How does a binder grip a surface where charged side chains, which are at home in water, lie beside hydrophobic ones, which prefer to be covered? That is the problem posed by this site on a DUF1902 domain-containing protein from Cyanophyceae, where acidic and nonpolar residues are spread over strands, loops and a helical stretch. Our binder is a nanobody of 123 residues.

The target: MERVVKNVSMVNPHRYKVEAFWDQDAEVWIAQSEDVAGLVTESPTLEELTLKLKQMIPELLVANHLITPNTRQSITFELTTRREEYISVA

The starting nanobody: QLQLVETGGGLVKPGGSLRLSCVVSGFSLILLKMAWVRQAPGKELEWVSSIRVFSGTTYYEDSVKGRFTISTDNAKNTLYLQMSSLKPEDTAVYYCARVVGGRIGSLSGLDHWGQGTQVTVSS

Computed backbone of the complex, before any changes:
Amino acid sequence: MERVVKNVSMVNPHRYKVEAFWDQDAEVWIAQSEDVAGLVTESPTLEELTLKLKQMIPELLVANHLITPNTRQSITFELTTRREEYISVA
Amino acid sequence: QLQLVETGGGLVKPGGSLRLSCVVSGFSLILLKMAWVRQAPGKELEWVSSIRVFSGTTYYEDSVKGRFTISTDNAKNTLYLQMSSLKPEDTAVYYCARVVGGRIGSLSGLDHWGQGTQVTVSS
Repeated sequence: MERVVKNVSMVNPHRYKVEAFWDQDAEVWIAQSEDVAGLVTESPTLEELTLKLKQMIPELLVANHLITPNTRQSITFELTTRREEYISVA
Repeated sequence: QLQLVETGGGLVKPGGSLRLSCVVSGFSLILLKMAWVRQAPGKELEWVSSIRVFSGTTYYEDSVKGRFTISTDNAKNTLYLQMSSLKPEDTAVYYCARVVGGRIGSLSGLDHWGQGTQVTVSS
């Protein structure tokens, strides 16, 4: 008797891309993703933002029926950031 | 499917207290900022208070500092405004709002709000 434990079709192989922009007026990083539907969040620091994303990405993927809860799955995400600063040279 | 439902308004005498509630569905409060804003009869919309839900940091318009307290119950996905020492000038329709970005203390970044709840402070 052969038992095959396979997770290939249930593994989401894509690296979820998250983009964050610094909002100078609000003094927060605003994060969004085309890969994770419904992901919009903000945090004053990248450290806090990363903690939120680790919690919220799996929850959103479950809510969108892209993964099932309690399934052994490996999820990765890539956070890219953009911040524009003005420098005055006198 | 994002919904914000305000309750708890009513008629109260000057010096009285009310607690407003805002039940939110379709969105987890902890992700963003939440705000209370108000519109008095014949006046423009005015920012009252904001909270960064994840950190618990709160902000208040000067005229309500010390009298109003913004808070959340994250397990119930509910925002509150505890109002005390109410004055006739607090009479308004109060709205809870979701905020993405924007300067604290401004109306910038409001992207969803409820139908509002009427607060009337009168003798």

All structures and binding effects here are computed, and none has been tested at the bench. Each trial makes one swap in the template, meaning the best design so far. Numbering runs sequentially along each chain and follows no antibody scheme.

## Trial 1: Gly102 to Asp

What's the binding verdict on Gly102 to Asp?

Result: Unfavorable, with much weaker binding predicted. In the binder's CDR3 loop, Gly102 just grazes the target's Asp23 and Ala26. With Asp there, the binder has no reliable modeled position. A side chain may simply not fit, and this one also brings negative charge toward Asp23.

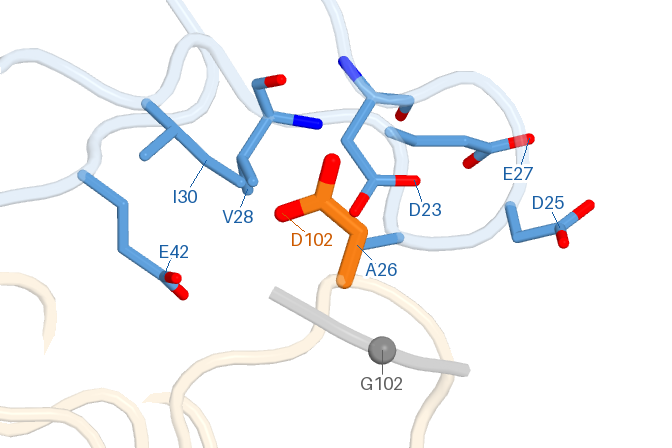
Gly102 to Asp, overlaid on the template's pose near target Asp23 and Ala26, with the old residue gray, the new one orange and the target blue. Dashes in these pictures mark polar contacts in a single prediction; the text counts only contacts that most of the models share.

## Trial 2: Arg103 to Asn

Is the Arg103 to Asn variant predicted to be the better binder?

Result: No, it is predicted to be far worse. Arg103 of CDR3 lies against Asp25 in a target loop and forms a salt bridge with it. Asn is shorter and neutral, so the loss of that charge pair probably explains why the variant cannot be placed with confidence.

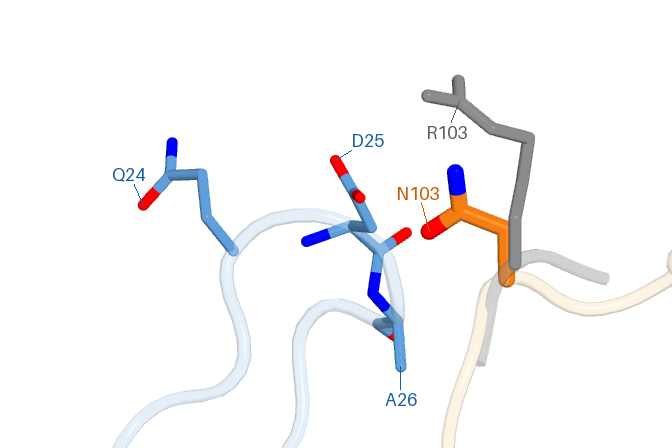
Arg103 to Asn, overlaid on the template's pose beside target Gln24, Asp25 and Ala26.

## Trial 3: Gly101 to Pro

If you try Gly101 to Pro, what do you anticipate for binding?

Result: A steep predicted decline. The backbone of Gly101, in CDR3, hydrogen-bonds to Glu42 on a target strand. Proline has no amide hydrogen and its ring restricts the backbone, either of which could disrupt this close approach. No convincing complex emerges.

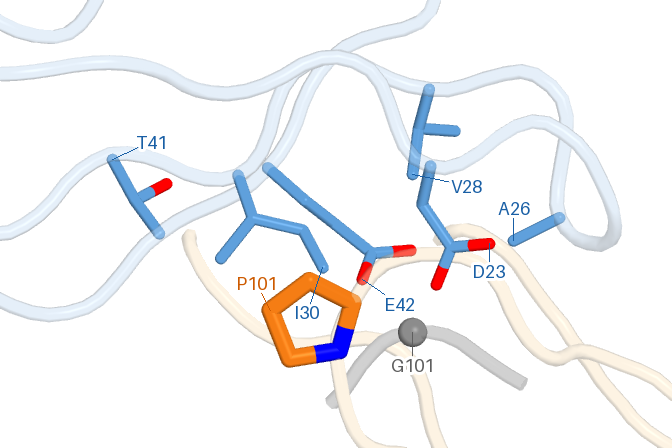
Gly101 to Pro, overlaid on the template's pose near target Ile30, Thr41 and Glu42.

## Trial 4: Val99 to Trp

Is binding lost or gained with Val99 to Trp?

Result: Predicted binding falls sharply. Val99 in CDR3 only brushes the target's Glu42, and the variant's placement is uncertain, so the contacts do not explain the loss. Perhaps the bulky indole distorts the binder's own loop.

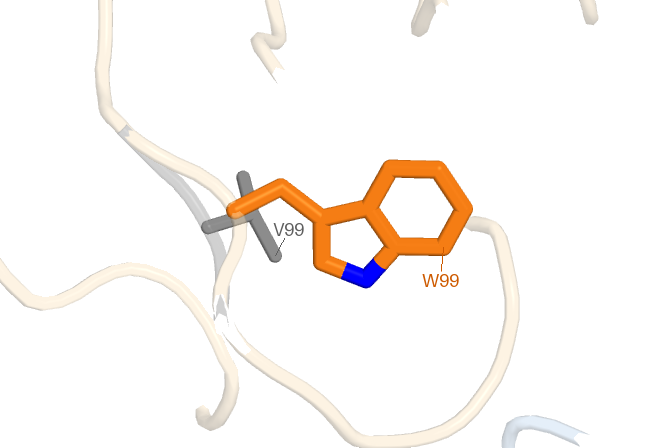
Val99 to Trp, overlaid on the template's pose, with no target residue near enough to draw.

## Trial 5: Arg52 to Ser

In short, what is the expected effect of Arg52 to Ser?

Result: It is expected to diminish binding greatly. Arg52 reaches from CDR2 to form a salt bridge with the target's Glu42, as Lys33 does from CDR1. Ser has neither the reach nor the charge, and the variant finds no dependable pose, suggesting that Lys33 cannot compensate.

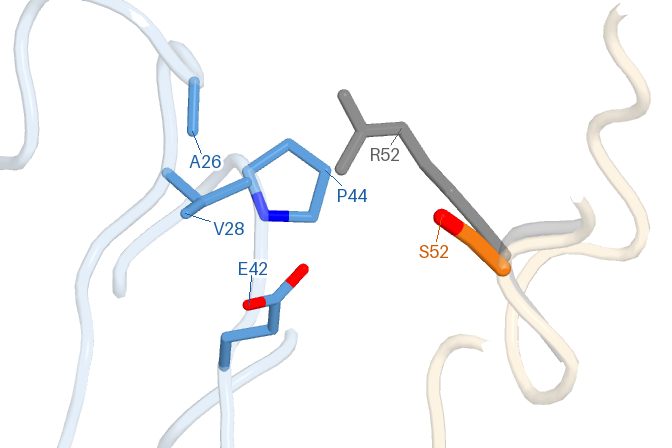
Arg52 to Ser, overlaid on the template's pose near target Val28, Glu42 and Pro44.

## Trial 6: Phe54 to His

What's the verdict on Phe54 to His?

Result: Unfavorable, with far weaker computed binding. Phe54 of CDR2 rests on the target's helical Glu48 and Lys52, whose charged tips sit on hydrocarbon stems. The smaller, more polar His ring may cover those stems poorly, though its model is too uncertain to tell.

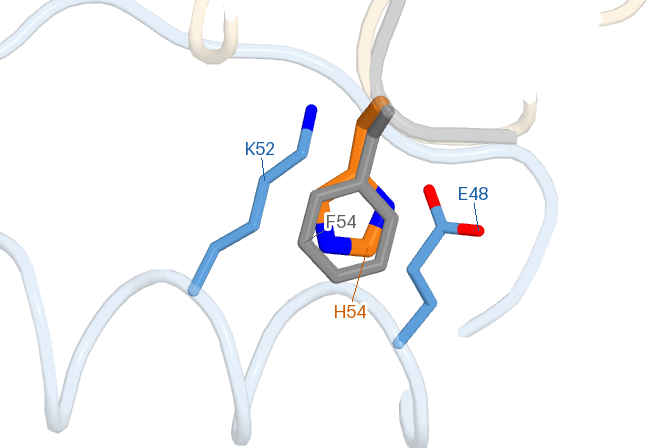
Phe54 to His, overlaid on the template's pose beside target Glu48 and Lys52.

## Trial 7: Val100 to Arg

Does Val100 to Arg make the better predicted binder?

Result: No, a much worse one. Val100 in CDR3 makes a hydrophobic contact with the target's Val40. Arg puts a long, charged chain where a compact, nonpolar one seems to belong, and no clear binding pose remains.

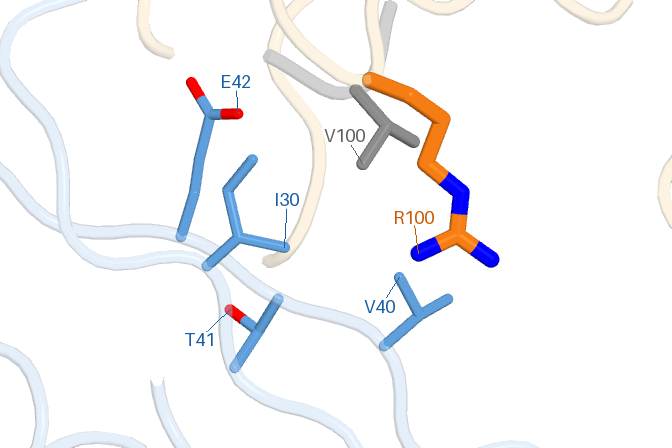
Val100 to Arg, overlaid on the template's pose near target Ile30, Val40 and Glu42.

## Trial 8: Val100 to Glu

What would you anticipate from the opposite charge, Val100 to Glu?

Result: A large decline in modeled binding. Here too, the contact with target Val40 gives way to an unsettled complex. Since both charges fare badly, the likely cost is trading hydrophobic packing for a group that prefers water.

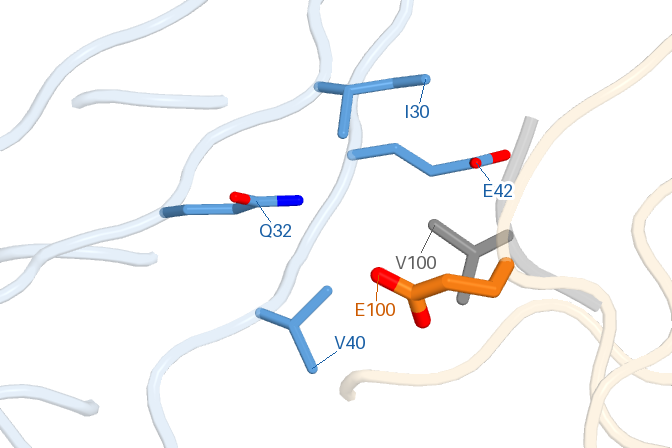
Val100 to Glu, overlaid on the template's pose near target Ile30, Gln32, Val40 and Glu42.

## Trial 9: Gly101 to Ala

Do we lose or gain binding with Gly101 to Ala?

Result: Predicted binding declines, though less than with Pro. Ala keeps the amide hydrogen and adds only a methyl group, yet the pose, and with it the bond to target Glu42, becomes doubtful. This points to tight space or a backbone shape that favors glycine.

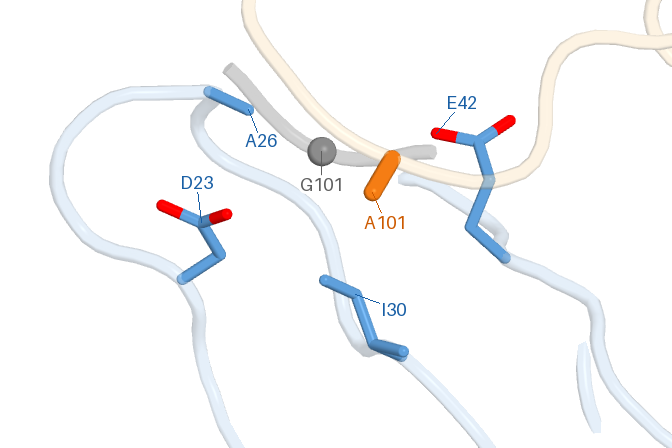
Gly101 to Ala, with target Asp23, Ala26, Ile30 and Glu42.

## Trial 10: Gly101 to Asn

Briefly, what should Gly101 to Asn do to binding?

Result: It is expected to weaken it severely. Asn offers hydrogen bonds of its own, but yields no trustworthy pose. A polar side chain apparently cannot stand in for glycine's backbone approach to the target's Glu42.

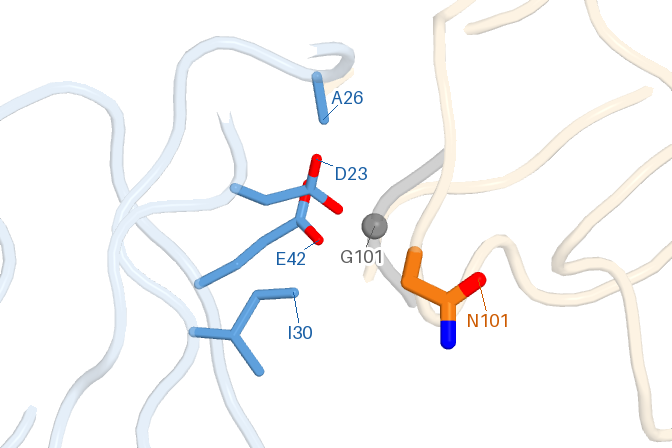
Gly101 to Asn, overlaid on the template's pose near target Asp23, Ile30 and Glu42.

## Trial 11: Gly102 to Arg

What verdict would you give Gly102 to Arg?

Result: Unfavorable, with a large predicted loss. Gly102 lightly touches the target's Asp23, so a positive charge might seem a natural partner. Yet Arg, like Asp before it, leaves the binder without a credible placement, which suggests that size or backbone freedom matters more here than charge.

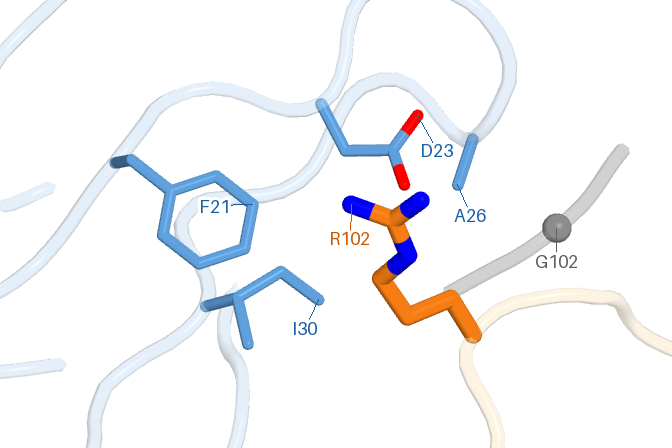
Gly102 to Arg, with target Phe21, Asp23, Ala26 and Ile30.

## Trial 12: Gly101 to Asp

Is the Gly101 to Asp variant predicted to outdo the template?

Result: No, it is predicted to bind far more weakly. Its pose is unresolved, so the backbone bond to target Glu42 can no longer be assumed. Beyond any crowding, Asp may be repelled by both Glu42 and the target's Asp23.

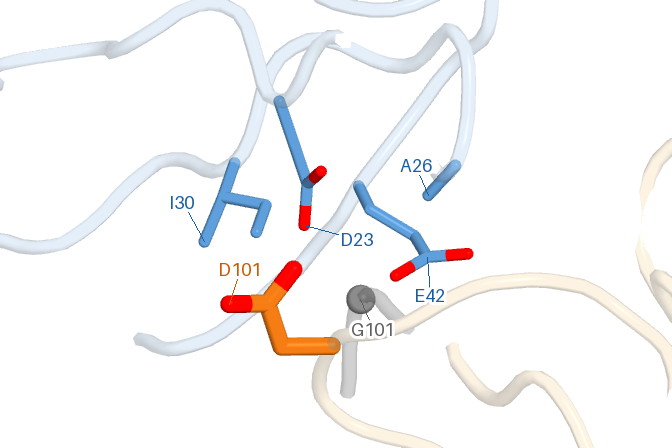
Gly101 to Asp, overlaid on the template's pose near target Asp23, Ala26 and Glu42.

## Trial 13: Gly101 to Val

If you try Gly101 to Val, what outcome do you expect?

Result: A decline in computed binding, again with no secure pose to preserve the bond to target Glu42. Val and Ala cost less than Pro, Asn and Asp, an order the contacts do not explain. All fall short of glycine, and the template is still the starting design.

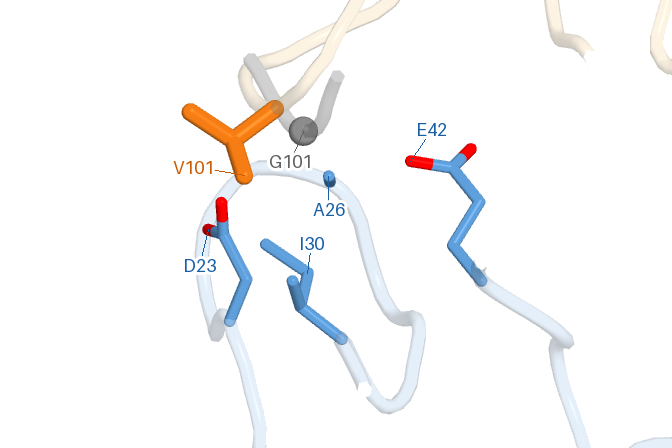
Gly101 to Val, overlaid on the template's pose near target Ala26, Ile30 and Glu42.

## Trial 14: Leu31 to Phe

Is binding lost or gained with Leu31 to Phe?

Result: Predicted binding is gained, and this variant becomes the template. In CDR1, Leu31 lies against the target's Thr41 and Met56, with backbone hydrogen bonds to Thr41, Glu42 and Lys52. Phe gives up the Glu42 bond and the Thr41 packing, but keeps the other bonds and spreads across the helical Lys52, Gln55, Met56 and Glu59. The binder's Phe54 also picks up target Gln55. Broader coverage of the helix by a flat ring plausibly outweighs the losses.

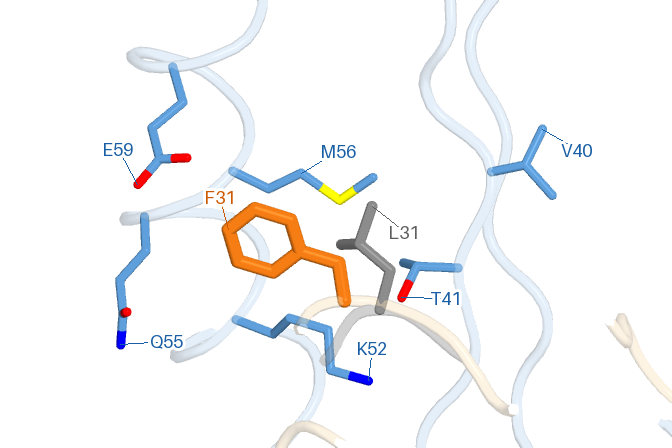
Leu31 to Phe, with target Thr41, Lys52, Gln55, Met56 and Glu59.

## Trial 15: Phe31 to Tyr

What is the expected effect of Phe31 to Tyr?

Result: It is expected to enhance binding, so Tyr31 enters the template. The ring keeps the same packing partners, the backbone bonds persist, and the new hydroxyl hydrogen-bonds to the target's Glu59. That pairing of donor and carboxylate is the likely gain, even though the binder's Phe54 loses touch with target Gln55.

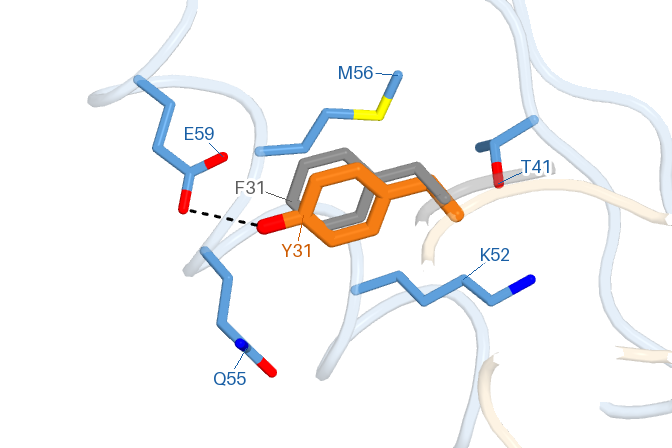
Phe31 to Tyr, with target Lys52, Gln55, Met56 and Glu59.

## Trial 16: Arg98 to Trp

What's the binding verdict on Arg98 to Trp?

Result: Indifferent, with no real change predicted, so the template keeps Arg98. This CDR3 residue only skims the target's Val40, whereas Trp settles against it. Elsewhere, binder Phe27 meets target Met56 and binder Arg52 meets target Pro44, while Tyr31 loses its backbone bond to target Lys52. The changes may cancel, a reminder that extra contact need not improve a design.

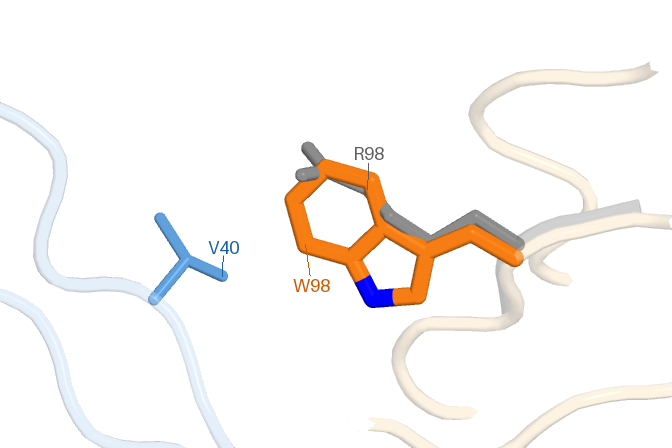
Arg98 to Trp, beside target Val40.

## Trial 17: Arg52 to Trp

Is the Arg52 to Trp variant the better predicted binder?

Result: No, it is predicted to be much worse. Trp cannot form Arg52's salt bridge with target Glu42, and the complex becomes poorly defined. Small Ser and large Trp both fare badly, so the missing positive charge is the simplest shared explanation.

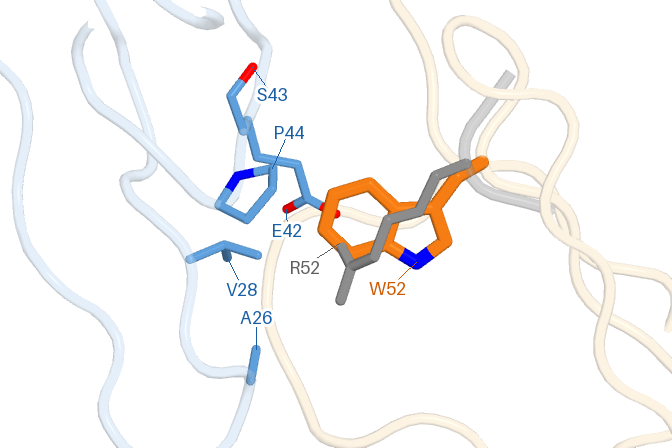
Arg52 to Trp, with target Val28, Glu42, Ser43 and Pro44.

## Trial 18: Phe54 to Trp

If you try Phe54 to Trp, what do you anticipate?

Result: A predicted improvement, and Trp54 joins the template. The larger ring keeps Phe's contacts with target Glu48 and Lys52 and extends to Gln55. The binder's Tyr31 also gains a hydrogen bond to Gln55 while losing its backbone bond to Lys52. The order of His, then Phe, then Trp suggests that this stretch of helix rewards a broad, mostly nonpolar face.

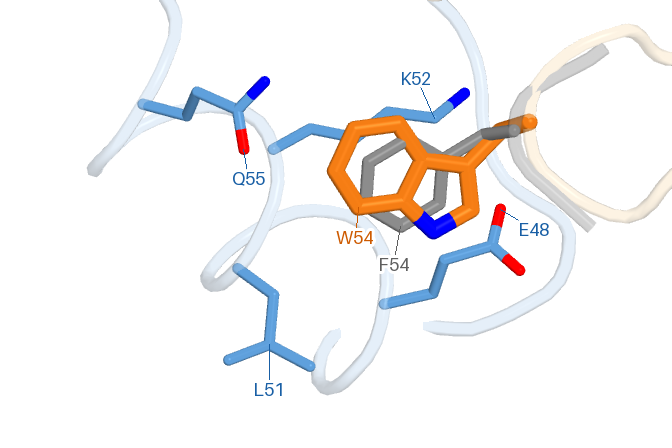
Phe54 to Trp, with target Glu48, Leu51, Lys52 and Gln55.

## The design and the site

The best design carries Tyr31 and Trp54 in place of the starting Leu31 and Phe54: QLQLVETGGGLVKPGGSLRLSCVVSGFSLIYLKMAWVRQAPGKELEWVSSIRVWSGTTYYEDSVKGRFTISTDNAKNTLYLQMSSLKPEDTAVYYCARVVGGRIGSLSGLDHWGQGTQVTVSS

It is predicted to bind far better than the start, although its modeled interface is only moderately certain.

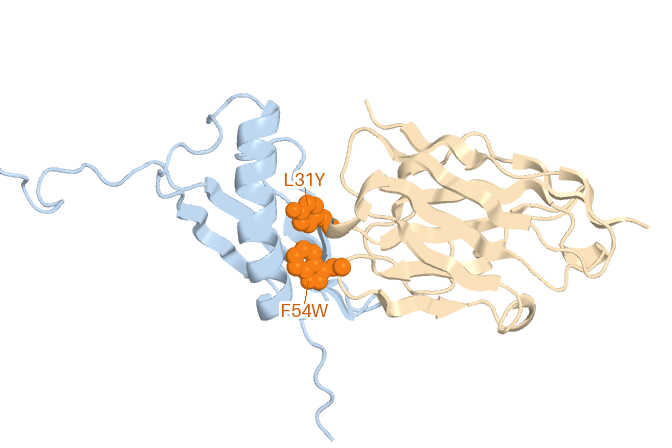
The whole final complex, with the target pale blue, the binder pale orange and the changed side chains, Tyr31 and Trp54, as orange spheres.

So what does this target want from a binder? Along its helix, the predictions favor broad aromatic side chains. The binder's Trp54 covers target Glu48, Lys52 and Gln55, while Tyr31 lies over Lys52, Gln55, Met56 and Glu59 and hydrogen-bonds to Gln55 and Glu59.

At the acidic strand and loop, they favor long, positive side chains: binder Arg52 for target Glu42, alongside the unvaried Lys33, and binder Arg103 for target Asp25. In CDR3 they also favor a compact, nonpolar Val100 against target Ile30 and Val40, and glycine at 101 and 102, whose backbones bond to target Glu42 and Asp23, respectively, in the final model.

The predictions argue against adding side chains at those glycines, bulk at binder position 99 or charge at 100, and against a small polar ring at 54 or the loss of positive charge at 52 or 103.